The target was a stress-response A/B barrel domain-containing protein with the sequence: MSTITHFVAFRYKATTSDAEQHLVGSSFLALQDQCEHPQRGGKYLTVTGGRNNSPEGFAKGFEHAWVVTFASEEDRAYYLDHDPAHLKFKELAGQHIEDLFVFDFEQGVF

The starting nanobody, numbered sequentially along its chain, was: DVQLVESGGGVVQPGGSLRLSCVASGYSFSRQTFGWYRQAPGKEREKVAHIYGDTGTEYADSAKGRFTISRDESKNTVYLQMNSLRPEDTAAYYCRAFYWDGLRFYWGQGTLVTVSS

A model of the two together, with the target as the first chain:
Amino acid sequence: MSTITHFVAFRYKATTSDAEQHLVGSSFLALQDQCEHPQRGGKYLTVTGGRNNSPEGFAKGFEHAWVVTFASEEDRAYYLDHDPAHLKFKELAGQHIEDLFVFDFEQGVF
Amino acid sequence: DVQLVESGGGVVQPGGSLRLSCVASGYSFSRQTFGWYRQAPGKEREKVAHIYGDTGTEYADSAKGRFTISRDESKNTVYLQMNSLRPEDTAAYYCRAFYWDGLRFYWGQGTLVTVSS
């Protein structure tokens, strides 16, 4: 039984202000506390993330990224399709981003 | 392609009730968020209610306690139950959906609600 890693990066619209980017970034982090499991109650995911500070220049215009960790596919499915805190966040993010990158994996599975 | 079609508007006396329906087609219902908005003549369009998932609801202050947003996934329909209607509720009511897959908001064409004696 392995955890699932869900990687997300955002590229913001040219019209999105620094304050709006910060709001989106901090709101994504807040999902760790706001997302509650419908059966067990309580937290079911972790979120870490921040602004790109890589000096290599390969970010392709993506400015923020986060890693979300789930204990199971069932928890990920609830998050993606049903969790009201996440769905509300997606509306907020959708107003400000022009593109996103999503990539999920299990540790060591190739 | 996504389409939203509202229905259920009409003329009703103050204190009456209406149920608005918004039928969504063209894409998976479970991945969208929905809301009801309204626009009275000469005013800006304003939020009335949003629904996120099965139980995540939010209401404008003017709607709290009188209006209930709900959804029926089997019918791809979002509802707004409006009770205790007042003349100031007179407006065109619009369904809005946000589809994450395309980062797009969609609006219906609207349904007119008139509250008058």
């Amino acid at each position: 039984m392995s955890t699932i890693t869900h990687f997300v990066a955002f590229r913001y619209k040219a019209t999105t202000s620094d304050a709006e980017q910060h709001l989106v970034g901090s709101s994504f982090l807040a999902l760790q506390d706001q997302c509650e499991h419908p059966q067990r109650g309580g937290k079911y995911l972790t979120v870490t993330g921040g602004r790109n500070n890589s000096p290599e220049g390969f970010a392709k215009g993506f400015e923020h990224a986060w890693v979300v960790t789930f204990a199971s596919e069932e928890d990920r499915a609830y998050y993606l399709d049903h969790d009201p805190a996440h769905l509300k966040f997606k509306e907020l993010a959708g107003q400000h981003i022009e593109d996103l990158f999503v990539f999920d994996f299990e540790q060591g599975v190739f | 392609d996504v389409q939203l079609v509202e229905s259920g508007g009409g003329v009703v006396q103050p204190g009456g009730s209406l149920r608005l329906s918004c039928v969504a087609s063209g894409y998976s219902f479970s991945r969208q968020t929905f809301g009801w908005y309204r626009q009275a003549p000469g005013k800006e369009r304003e939020k009335v209610a949003h629904i996120y998932g099965d139980t995540g609801t939010e209401y404008a202050d003017s709607a709290k306690g009188r209006f209930t947003i709900s959804r029926d996934e089997s019918k791809n329909t979002v509802y707004l139950q409006m009770n205790s209607l007042r003349p100031e509720d007179t407006a065109a009511y619009y369904c809005r959906a946000f589809y994450w897959d395309g980062l797009r908001f969609y609006w219906g064409q609207g349904t007119l609600v008139t509250v008058s004696s």

All structures and effects on binding were predictions from evaluating computer-modelled interfaces, and none was measured.

G53F+F98S was predicted to bind far more weakly than the starting design. Binder G53, in CDR2, had only grazed target H82 and L87, while F98, in CDR3, had rested against target K90, E91 and G94. The variant could not be placed reliably on the target. Crowding by the new ring at 53 and loss of the ring at 98 were both plausible causes.

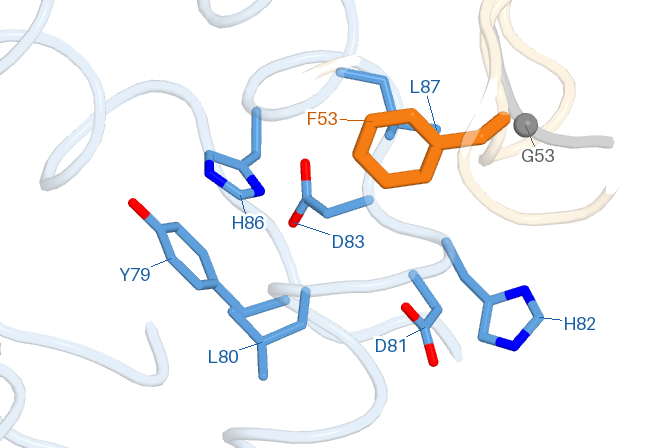
G53F is shown with the variant laid onto the earlier pose, the old side chain in gray, the new in orange, and target Y79, L80, D81, H82, D83, H86 and L87 in blue. The close-ups each come from a single predicted structure, whose polar contacts are dashed; some don't hold up in repeat predictions, and the text doesn't count them.

F98Q alone underperformed the starting design in silico. The glutamine still touched target K90 and hydrogen-bonded to the backbone of K90 and E91, but gave up the ring's packing against E91 and G94. Binder L103 and F105 gained contacts, whereas T33 lost its hydrogen bond to target E91, and E58 and W100 lost packing against target K88 and K90, respectively. A broad nonpolar face apparently suited this stretch of helix better than new hydrogen bonds did.

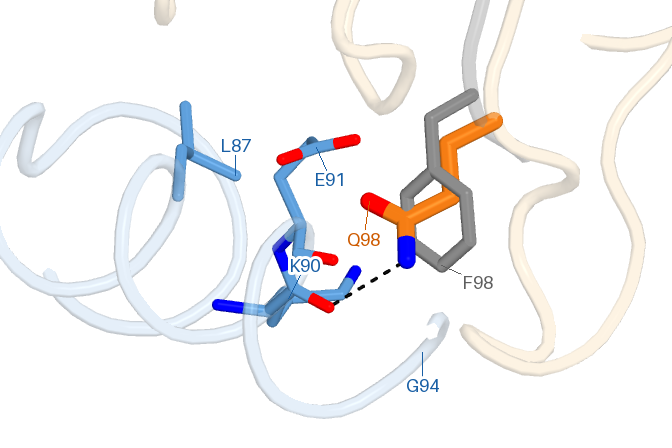
F98Q is shown with target L87, K90, E91 and G94.

With T55S+F98I, computed binding fell far below that of the starting design. Binder T55, in CDR2, had made no lasting target contact, so suspicion fell on replacing the flat F98 ring with a branched isoleucine. However, the variant yielded no dependable pose, and neither edit was tested alone.

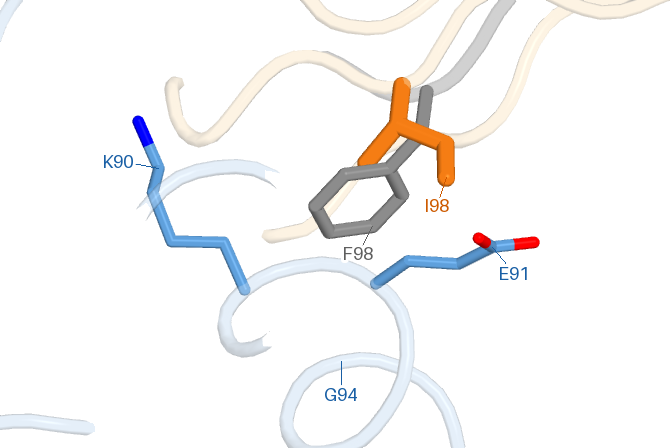
F98I is shown beside target K90, E91 and G94.

D54E+R104S outperformed the starting design in silico and became the best design so far. Neither original residue had engaged the target steadily. In CDR2, E54 now formed a hydrogen bond to target H82, probably because the extra methylene brought its carboxylate within reach. S104, in CDR3, remained without a partner. The new bond was the visible explanation, although a contribution from removing the arginine could not be excluded. Both edits were carried forward.

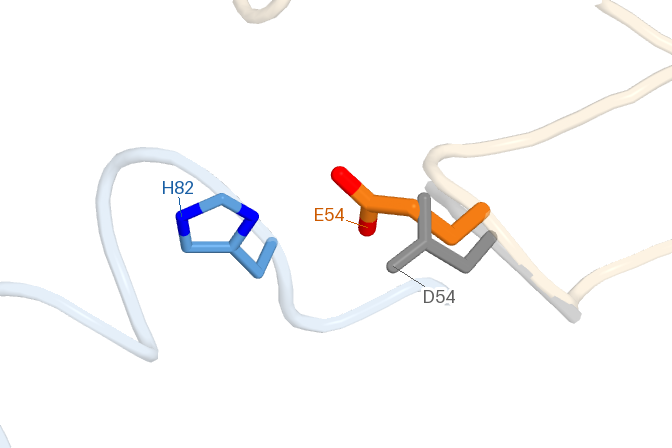
D54E is shown with target H82.

D101R left computed binding essentially unchanged from the best design so far and was not retained. Neither aspartate nor arginine at this CDR3 position made a persistent contact with the target, which may be why a full reversal of charge mattered so little.

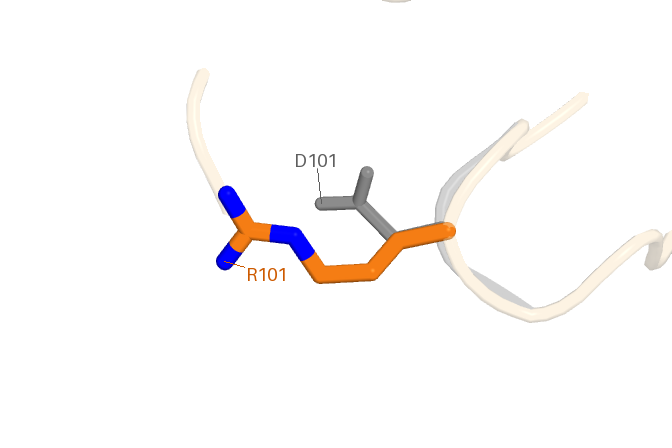
D101R is shown, with no target residue close enough to be drawn.

E58N+R96L was predicted to destabilize the complex severely relative to the best design so far. Binder E58, in CDR2, had lain against target K88 and formed a salt bridge with it, while R96, in CDR3, had paired with target E91. The neutral replacements could sustain neither bridge, and no reliable binding mode emerged. Matching the charges on this helix appeared important, though the share of each bridge was unresolved.

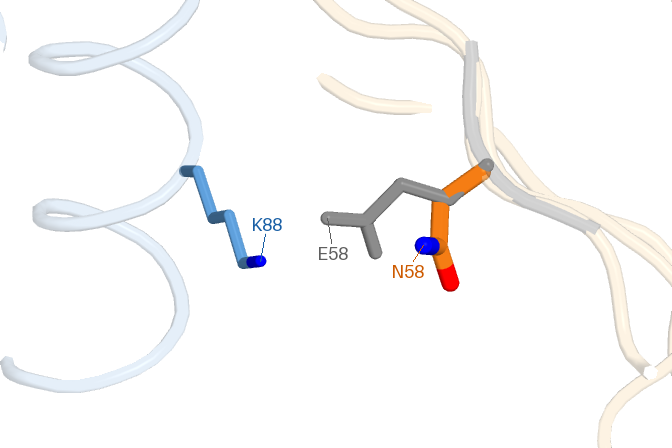
E58N is shown near target K88, with the variant laid onto the earlier pose.

T33F+F98M underperformed the best design so far by a wide margin in silico. Binder T33, in CDR1, had touched target L87 and E91 and hydrogen-bonded to the latter. Phenylalanine, lacking a hydroxyl, kept only the packing against E91. M98 reached target K90 and E91 but not G94, which binder F105 now touched, and binder W100 lost contact with target F10. The lost hydrogen bond and the exchange of a rigid ring for a flexible chain at 98 could both have contributed.

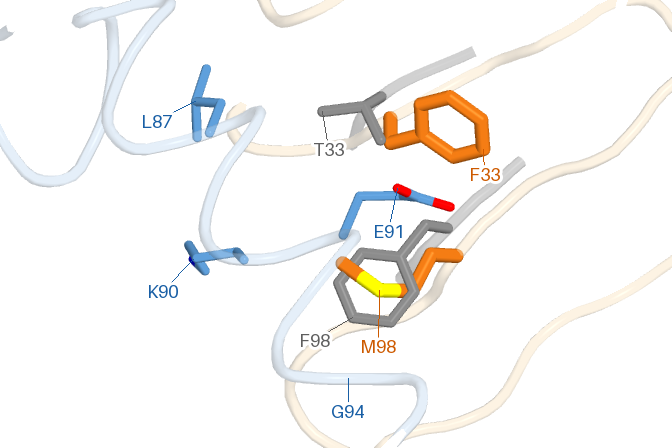
T33F and F98M are shown with target L87, K90, E91 and G94.

Y52R sent computed binding sharply down from the best design so far. The CDR2 tyrosine had spanned target P84, L87, K88 and E91. With arginine in its place, the nanobody adopted a different pose, in which R52 formed a salt bridge with D99 on a target strand. A charged, flexible side chain seemed a poor substitute for a ring lying across the helix, and the new bridge did not compensate.

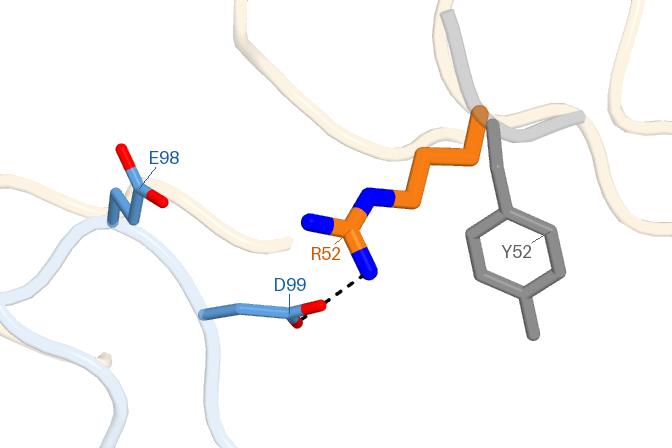
Y52R is shown with target E98 and D99, with the old binder laid onto the new pose.

Y52R+F98L was predicted to bind much more weakly than the best design so far. It removed both the ring covering target P84, L87, K88 and E91 and the ring covering K90, E91 and G94, and no trustworthy pose remained. Because Y52R had been so damaging by itself, the result said little about leucine at 98.

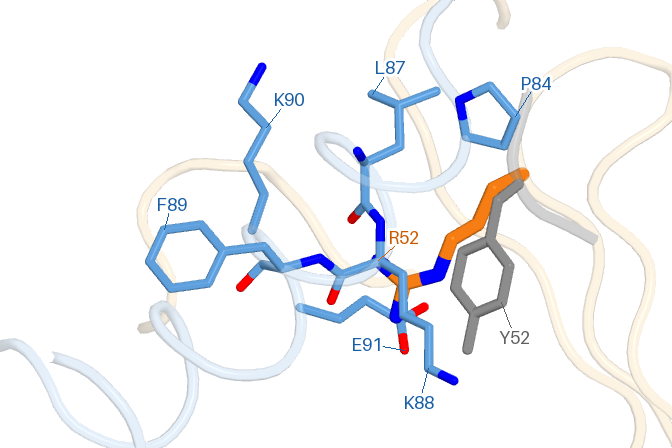
Y52R is shown with target P84, L87, K88, F89, K90 and E91, with the variant laid onto the earlier pose.

Q32L was predicted to bind more tightly than the best design so far and was carried forward alongside D54E+R104S. Neither glutamine nor leucine at this CDR1 position touched the target consistently, so the contacts did not explain the gain. An indirect effect on the loop bearing binder R31 and T33 was possible.

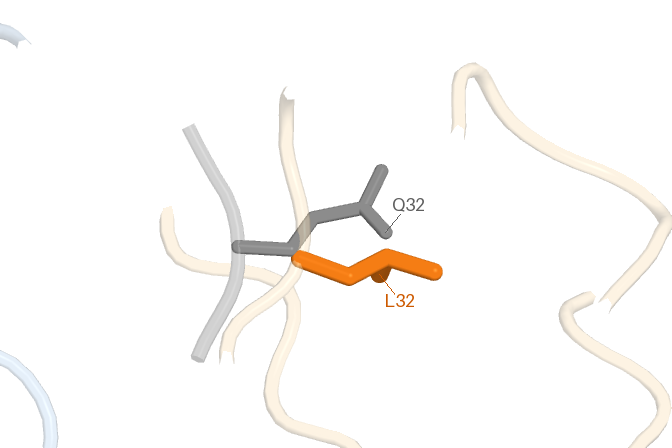
Q32L is shown, with no target residue near enough to appear.

With R96Y+F105W, computed binding went down relative to the best design so far. Binder Y96 packed against target E91 and hydrogen-bonded to it, replacing the arginine's salt bridge. Further along CDR3, W105 kept the phenylalanine's contacts with target G94 and Q95 but not with E91. That glutamate also gained a hydrogen bond from binder Y52 and lost the one from T33. Neutral donors may have served the carboxylate less well than a positive charge, although the larger ring at 105 could also have been responsible.

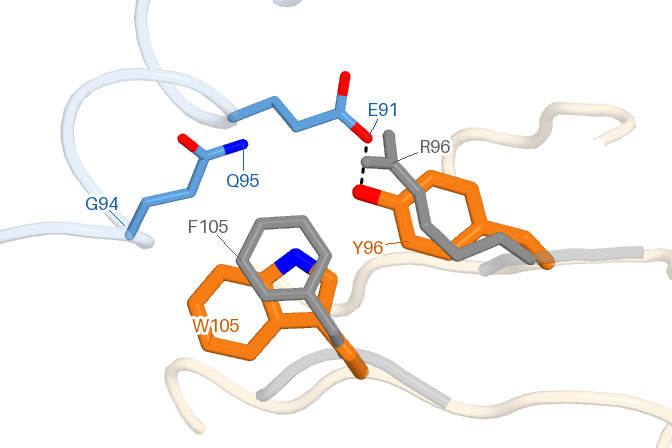
R96Y and F105W are shown with target E91, G94 and Q95.

R31H+F98Y greatly underperformed the best design so far in silico. In CDR1, the shorter and mostly neutral histidine lost the salt bridge that R31 had made with target D81. Y98 covered target K90, E91 and G94 just as phenylalanine had. The missing bridge was the evident change, but the added hydroxyl at 98 might have carried a cost that the contacts did not reveal.

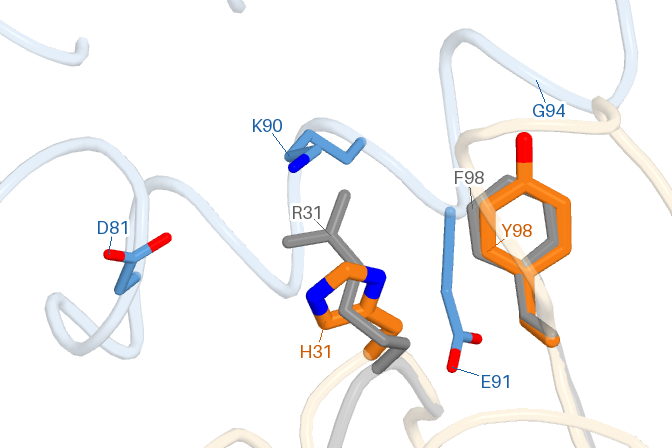
R31H and F98Y are shown with target D81, K90, E91 and G94.

R31K+D101R was predicted to stabilize the complex relative to the best design so far, and both edits were kept. Binder K31 preserved the positive charge and the salt bridge to target D81, while R101 again found no steady partner. The earlier neutrality of D101R pointed toward the lysine, but that comparison preceded Q32L, and R31K was never tested alone. The unchanged contacts left the improvement unexplained.

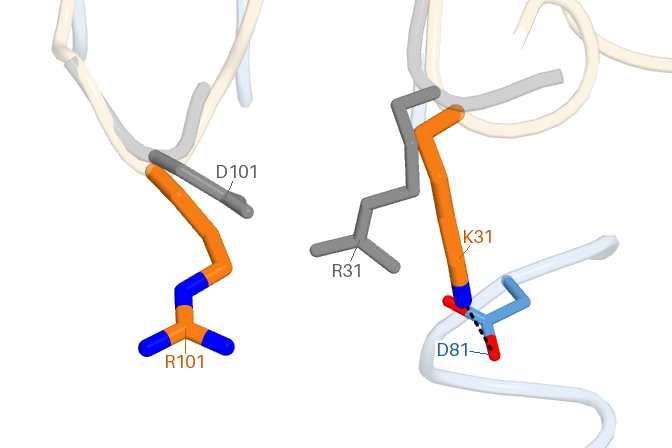
R31K and D101R are shown with target D81.

S28P performed about as well in silico as the best design so far and was not adopted. This CDR1 position had no regular target contact before or after the edit. The loop appeared to tolerate proline's restricted backbone without benefiting from it.

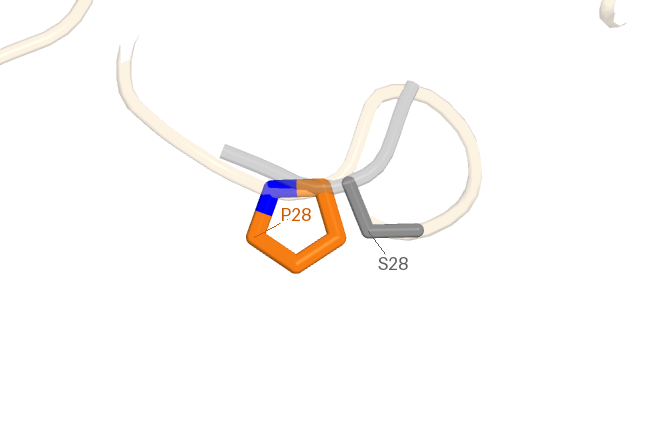
S28P is shown, with no target residue within drawing range.

For G53N+F105V, predicted binding was far weaker than for the best design so far. Binder N53 hydrogen-bonded to the backbone of target H82, where glycine had merely brushed L87. Around it, however, binder E54 lost its bond to H82, and T33 and Y52 lost their packing against target L87 and P84, respectively. The small V105 also failed to reach target E91 and Q95, which F105 had touched. A side chain at 53 may have displaced its neighbors, but this could not be separated from losing the ring at 105.

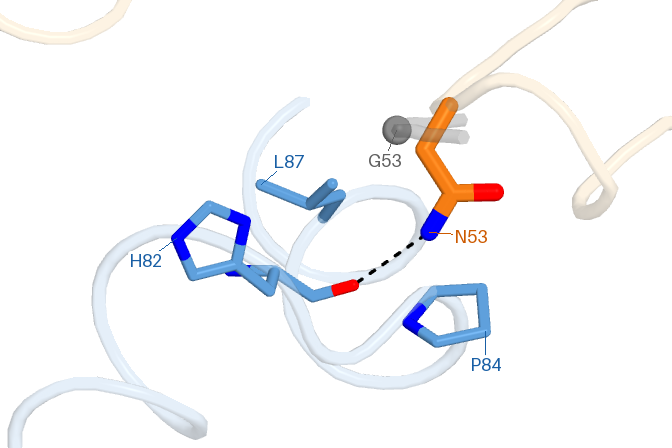
G53N is shown with target H82, P84 and L87.

Y52F+R96V lowered computed binding compared with the best design so far. Binder F52 retained the tyrosine's contacts with target P84, L87, K88 and E91, suggesting that the ring sufficed for this packing. V96 lost the salt bridge to target E91 and made no lasting contact in its place. That loss was the likelier cause, consistent with the other variants lacking R96, although a role for the tyrosine hydroxyl remained possible.

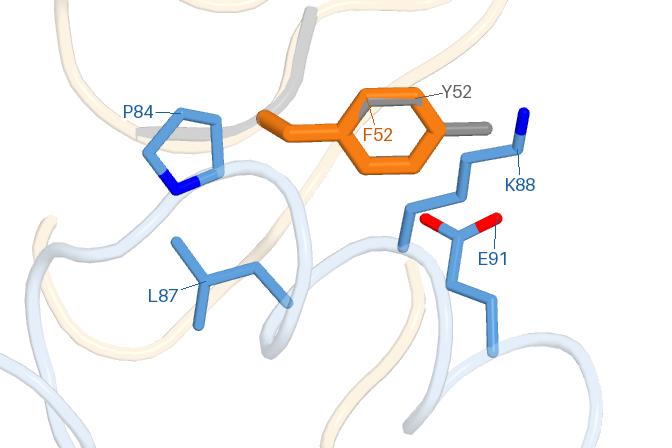
Y52F is shown against target P84, L87, K88 and E91.

E54S+W100F was predicted to destabilize the complex relative to the best design so far. The short S54 no longer hydrogen-bonded to target H82. In CDR3, W100 had occupied a largely nonpolar patch formed by target F10, K90, A93, I97 and L100, of which the smaller phenylalanine reached only K90 and L100. Binder L103 also traded its contact with target L100 for one with target E98. Reduced reach at either edited position could have accounted for the decline.

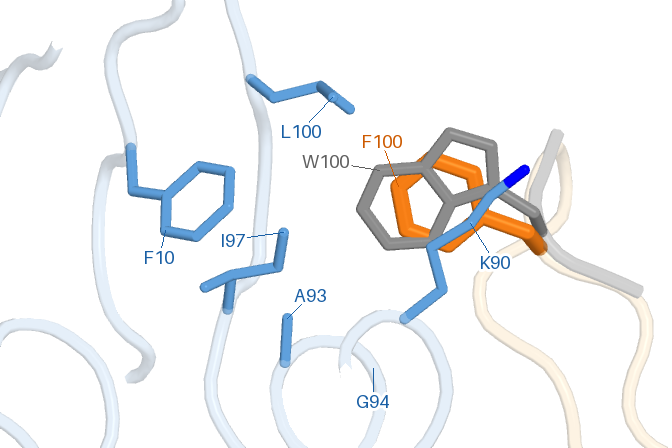
W100F is shown with target F10, K90, A93, G94, I97 and L100.

The best design overall carried R31K+Q32L+D54E+D101R+R104S. It had a confidently modelled interface and was predicted to bind far more tightly than the starting nanobody. Its sequence was: DVQLVESGGGVVQPGGSLRLSCVASGYSFSKLTFGWYRQAPGKEREKVAHIYGETGTEYADSAKGRFTISRDESKNTVYLQMNSLRPEDTAAYYCRAFYWRGLSFYWGQGTLVTVSS

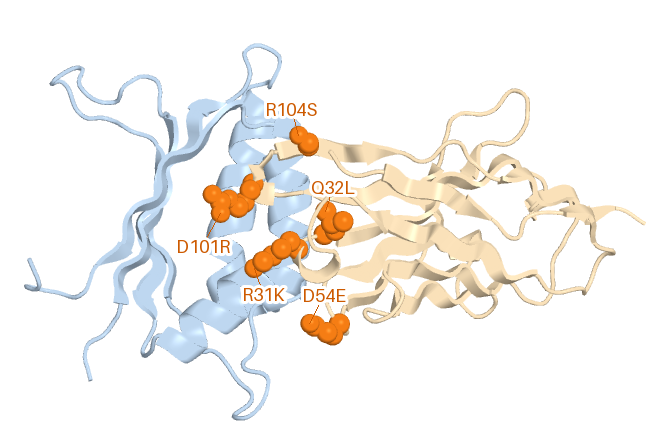
The whole final complex is shown with the target in pale blue, the binder in pale orange and the side chains that differ from the start as orange spheres.

Taken together, the predictions favored a binder that covered the target's helix with aromatic rings and matched its charges. Binder Y52 lay across target P84, L87, K88 and E91, F98 covered K90, E91 and G94, and F105 met E91 and Q95. The large binder W100 reached the nonpolar patch between helix and strands, with L103 beside it. The evidence was most direct for positions 52 and 98, where single edits removing the ring lowered computed binding.

Among polar contacts, the predictions favored a positive side chain at binder position 31 for target D81, arginine at 96 and a small hydroxyl-bearing residue at 33 for target E91, and glutamates at 58 and 54 for target K88 and H82, respectively. These preferences were inferred from paired edits. Leucine at 32 helped without any steady contact. The changes to avoid were removing or shrinking the interface rings, neutralizing the salt bridges and, less certainly, adding bulk at binder T33 or G53. New hydrogen bonds or salt bridges did not improve computed binding when they came at the expense of existing packing.